User: The target is the polymerase beta nucleotidyltransferase domain-containing protein from Bacillota.

Target sequence: MPIHLPARVLRDISGFAAKNHIQRIILFGSRARGTHTERSDIDIAVSGGDFDSFYRDIKNDVHSLLMFDVVNLDDGISEELQKELDRDGVVIYEKTR

Starting nanobody: EVKLVESGGGLVQPGGSLRLSCAASGFTFSRSTMAWYRQTPGKQRDLVADIQSDGSTDYGDSVKGRFTISRDNTKNTVYLQMNSLKPEDTAVYYCTAISFLDGGTKTLTESWGQGTQVTVSS

Computed backbone of the complex, before any changes:
Amino acid sequence: MPIHLPARVLRDISGFAAKNHIQRIILFGSRARGTHTERSDIDIAVSGGDFDSFYRDIKNDVHSLLMFDVVNLDDGISEELQKELDRDGVVIYEKTR
Amino acid sequence: EVKLVESGGGLVQPGGSLRLSCAASGFTFSRSTMAWYRQTPGKQRDLVADIQSDGSTDYGDSVKGRFTISRDNTKNTVYLQMNSLKPEDTAVYYCTAISFLDGGTKTLTESWGQGTQVTVSS
């Protein structure tokens, strides 16, 4: 399965995650499946840490014009989203320990 | 073990050209995103170019039209052709990889080489 995430986007996501003490980030959707276009949304599911501050950093400071769909796993998610994460999800950030 | 080894740096006059190479091992290269970053003293590392596994490329604004990233999956090597070099291009250039951890398909990690110096001076 090819990696379908621009390097500058991954670097921004990782930096914002570390800053806000995020535990784990999972890429899902078309980019995780490899069915995306260059203009497809970036779909990430986030757990742990300060979600609201992470969300603000993504919306305000990411070096990308692409749309982000950012889901908070700590708020609970639909059964369908959970199945999608289990099937296609790619961990793109995980706090060490 | 992921290993990235840059080569091809050096001293060149303004307007000149250089070609950087990065030999990669320890991951499935054909599924990786490869990139070049550069850093000057006192500044943050800046994206120069990236190339995704499907060949899609992206460039920093200051190098677009002058630099070309390419990859050869049979040699596990990424290249940066640098034309029309300017003194502002002087930096340490780093090869980077976004690849799957332990050869799997579920976890991505980012790796960095040690860097190669490019100096553009008259």

Reply: All structures and effects on binding here are computed, and none has been tested experimentally.

User: Numbering each chain sequentially, if we introduce R31W in CDR1, should we expect the binder to improve?

Reply: Yes, improvement is expected. Like arginine, tryptophan rests against target M1 and makes a backbone-to-backbone hydrogen bond with I3. It also reaches target P2, while binder F100 gains contact with M1. The added packing or the removal of positive charge may help. R31W joins the running best.

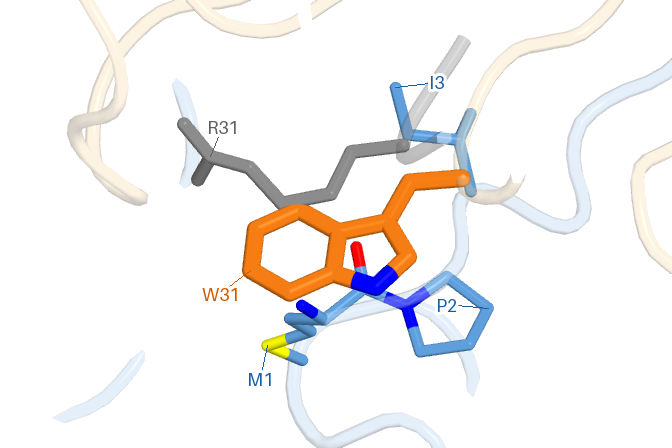
R31W beside target M1, P2 and I3, with the old side chain gray, the new one orange and target residues blue. The close-ups each come from a single predicted structure, whose polar contacts are dashed; only those that persist from model to model count as bonds in the text.

User: Does Q52L in CDR2 improve binding, or is it a liability?

Reply: It improves predicted binding. Both side chains touch target P6, but leucine probably suits that nonpolar ring better. The gain comes despite binder D58 losing its salt bridge to target R8. Q52L is carried forward.

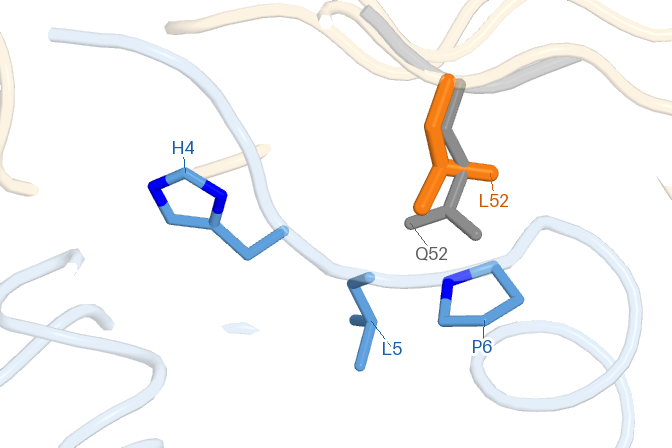
Q52L beside target H4, L5 and P6.

User: Does the CDR3 variant I98Y/T107Q bind more tightly than the running best?

Reply: No, predicted binding is far weaker. Position 98 keeps target A7 and L10 but loses I3, while 107 still touches target V91. Nearby, binder L108 trades target V90 for L10. This trial cannot separate the swaps, and neither is kept.

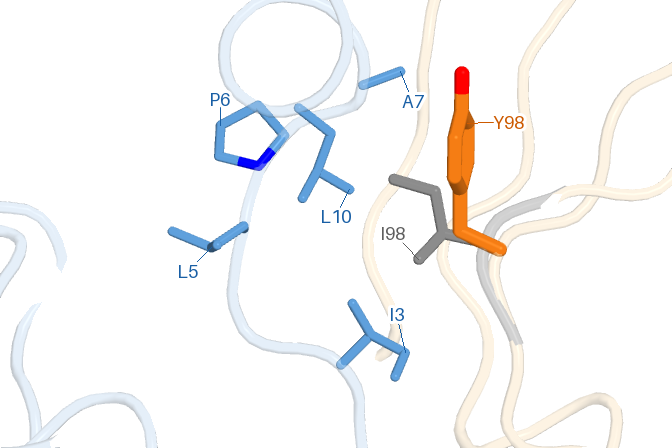
I98Y among target I3, A7 and L10.

User: If we introduce D50E/F100D, should we expect improvement?

Reply: No, expect a steep decline. In the running best, CDR2's D50 touches target A7 and hydrogen-bonds to its backbone, while CDR3's F100 covers target M1 and I3. The variant cannot be placed reliably, so its contacts are unknown. Either a longer acid at 50 or a charge beside nonpolar side chains could be responsible.

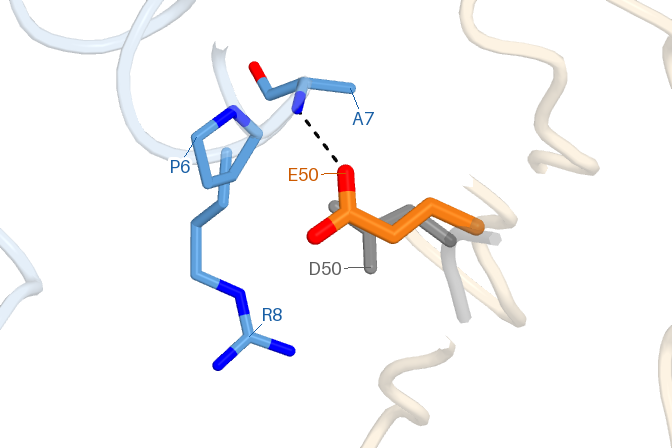
D50E beside target P6, A7 and R8.

User: Is D50Y a help or a liability?

Reply: It is predicted to be a severe liability. It replaces the aspartate that bonds to target A7, and no dependable binding arrangement emerges. A bulky ring may not fit so near the target's backbone.

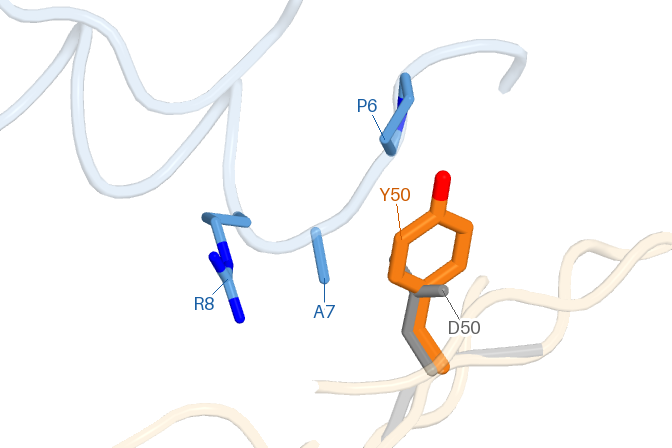
D50Y beside target P6, A7 and R8.

User: Does T33S in CDR1 make binding tighter?

Reply: No, modeled binding is much weaker. Threonine hydrogen-bonds to target L5's backbone and nestles against P6 and A7, whereas serine only grazes L5 and A7. Binder D50 and S53 also lose their bonds to the target's backbone. Threonine's methyl group may help seat this whole patch.

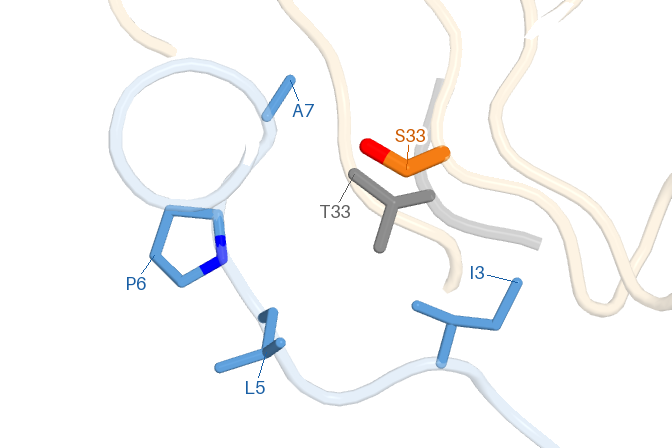
T33S among target I3, L5, P6 and A7.

User: Should we expect improvement from I98Y alone?

Reply: No, expect a large decline. Tyrosine again keeps target A7 and L10 but loses I3, and binder L108 again leaves target V90. The swap is thus damaging without T107Q, perhaps because a long, flat ring cannot fill the space as branched isoleucine does.

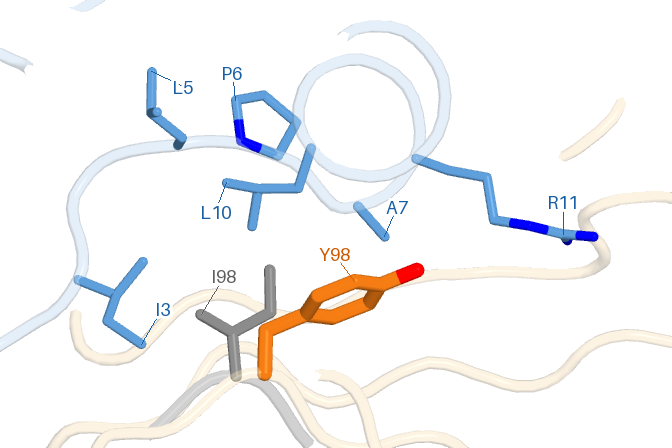
I98Y among target I3, A7, L10 and R11.

User: Does T33S/L52D improve binding, or hurt it?

Reply: It hurts predicted binding. Position 33 leaves target L5, P6 and A7 to hydrogen-bond with R11. Position 52 keeps target P6 and adds a bond to A7's backbone, but binder D50 loses its own bond there, and W31 loses its bond to target I3. The new contacts apparently do not repay the losses.

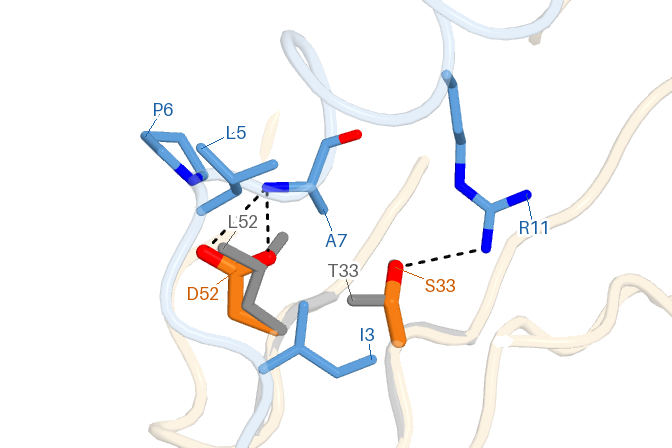
T33S/L52D near target L5, P6, A7 and R11, with the old binder laid onto the new pose.

User: Does L52D/L108K bind more tightly than the running best?

Reply: No, binding is predicted to be far weaker. Binder L52 ordinarily touches target P6, while CDR3's L108 lies among target I3, V90 and I92 and pairs backbones with V91. The variant has no trustworthy pose. Putting charges at these nonpolar contacts is plausibly costly, though each swap's share is unknown.

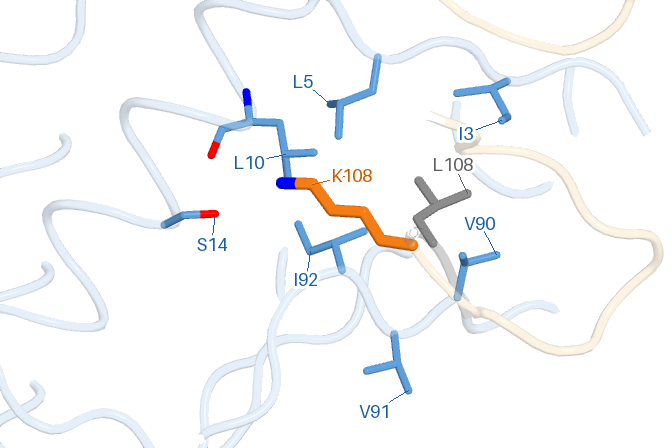
L108K near target I3, V90, V91 and I92, with the variant laid onto the earlier pose.

User: If we introduce F100Y/T107Q, should we expect the binder to improve?

Reply: Yes, expect improvement. Tyrosine preserves the ring's contacts with target M1 and I3 and adds a hydrogen bond to M1's backbone. Glutamine touches target V91 as threonine does, and binder T105 loses contact with M1. The new bond is a plausible cause, but neither swap is tested alone. Both enter the running best.

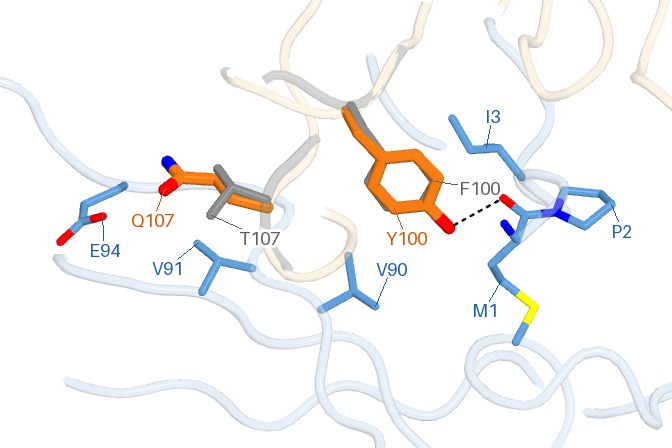
F100Y/T107Q beside target M1, I3 and V91.

User: Is I98V/K106G an improvement or a liability?

Reply: It is a major predicted liability. Binder I98 normally meets target I3, A7 and L10, while K106 bonds to the backbones of target D86, R87 and V91. The variant's placement is too uncertain to show new contacts. Valine may leave a gap, or glycine may loosen CDR3 and forfeit lysine's side-chain bonds.

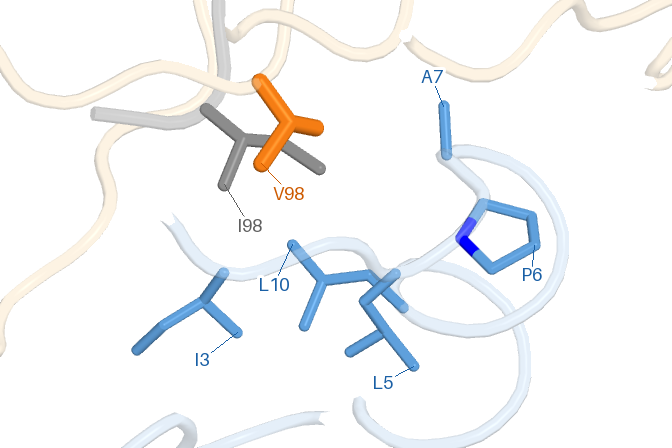
I98V among target I3, A7 and L10.

User: With Y100 and Q107 now in the binder, does I98Y tighten binding?

Reply: No, computed binding is again far weaker. Target A7 and L10 stay in contact with position 98, and I3 drops away. Binder L52 gains target L5, which evidently does not compensate.

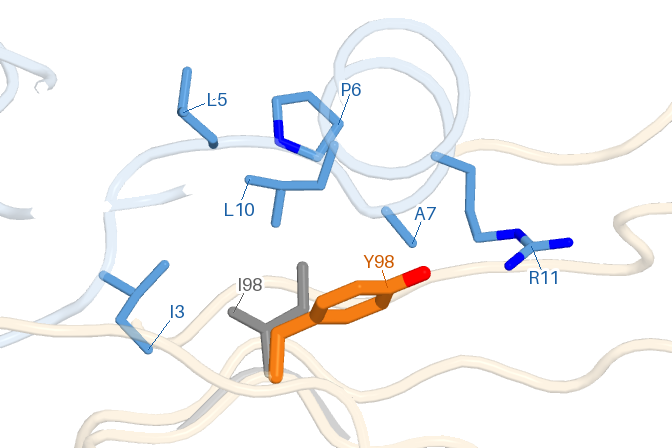
I98Y beside target I3, L5, A7 and L10.

User: Should we expect W31I/L52E to improve the binder?

Reply: No, expect a decline. Position 31 retains target M1, P2 and the backbone bond to I3, and 52 retains target P6, so the contacts do not explain it. Glutamate may suit proline less well than leucine does, but its effect is not isolated.

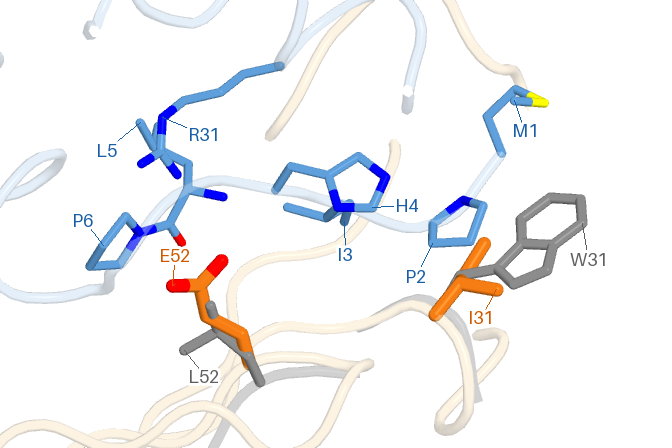
W31I/L52E beside target M1, P2, I3 and P6.

User: Does T33S help or harm the current running best?

Reply: It harms predicted binding. This time serine keeps the hydrogen bond to target L5, but still loses the packing against P6 and A7. Binder D50 also lets go of A7. A hydroxyl alone seems insufficient here.

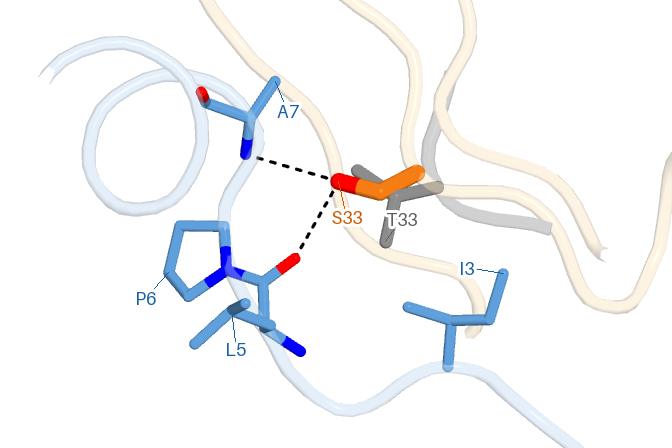
T33S beside target L5, P6 and A7.

User: Does W31L/S99A bind more tightly?

Reply: No, expect much weaker binding. In the running best, W31 engages target M1, P2 and I3, while CDR3's S99 only brushes I3. No reliable complex emerges for the variant, so contacts cannot show which swap matters or why.

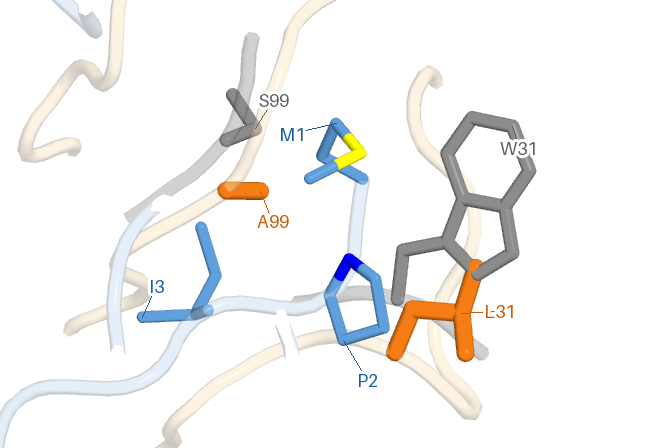
W31L/S99A beside target M1, P2 and I3.

User: If we introduce W31D, should we expect improvement?

Reply: No, expect no meaningful change. Aspartate keeps the contacts with target M1 and P2 and the backbone bond to I3, and adds a hydrogen bond to M1's backbone. That bond may offset the lost ring, so a large aromatic seems unnecessary. The running best keeps W31.

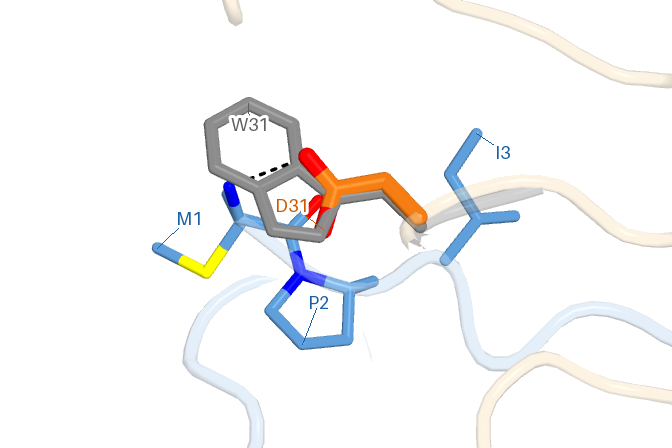
W31D beside target M1, P2 and I3.

User: Does E110D in CDR3 improve binding, or is it a liability?

Reply: It is a large liability in the predictions. The salt bridge to target R11 survives, but the binder shifts. Its D50 no longer rests against target A7, and its K106 loses the bond to target D86. The shorter acid may hold R11 only by pulling the binder out of position.

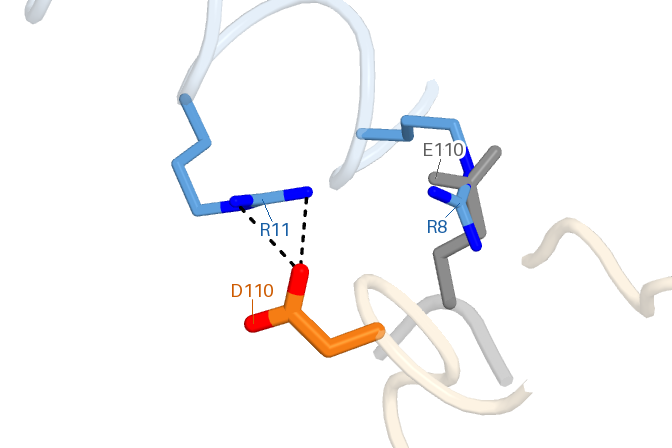
E110D near target R8 and R11, with the old binder laid onto the new pose.

User: Which design is best overall?

Reply: The one carrying R31W/Q52L/F100Y/T107Q, which is predicted to bind far better than the starting nanobody.

Final sequence: EVKLVESGGGLVQPGGSLRLSCAASGFTFSWSTMAWYRQTPGKQRDLVADILSDGSTDYGDSVKGRFTISRDNTKNTVYLQMNSLKPEDTAVYYCTAISYLDGGTKQLTESWGQGTQVTVSS

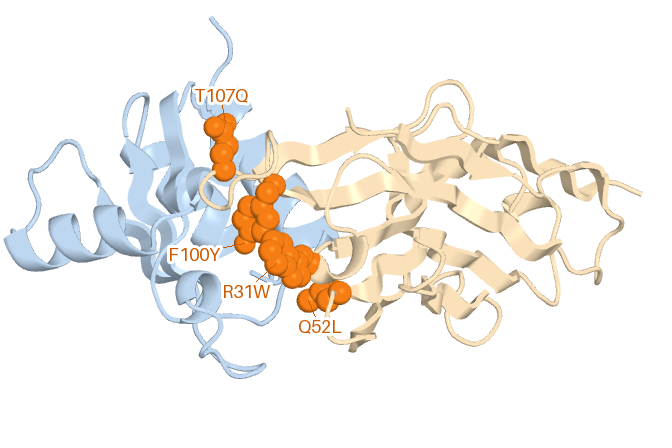
The whole final complex, with the target pale blue, the binder pale orange and side chains that differ from the start as orange spheres.

User: What does this target want from a binder?

Reply: The predictions favor close packing and hydrogen bonds to the backbone along the target's N-terminal stretch, M1 to A7. On the binder, that means threonine at 33, a short acid at 50, nonpolar leucine at 52 and an aromatic at 100, with Y100 favored alongside Q107. Position 31 bonds through its backbone and does about equally well with tryptophan or aspartate.

Against the target's helix, they favor branched isoleucine at 98 and glutamate's full reach at 110, with framework Y37 and W112 also meeting target R11. Along target V90 to I92, the best design keeps K106 and hydrophobic L108, though swaps at those positions are tested only in pairs.

They disfavor tyrosine at 50 or 98, shortening binder T33 or E110 and, less certainly, charges at 52, 100 or 108. Even a conservative swap that preserves its own hydrogen bond or salt bridge can cost contacts elsewhere.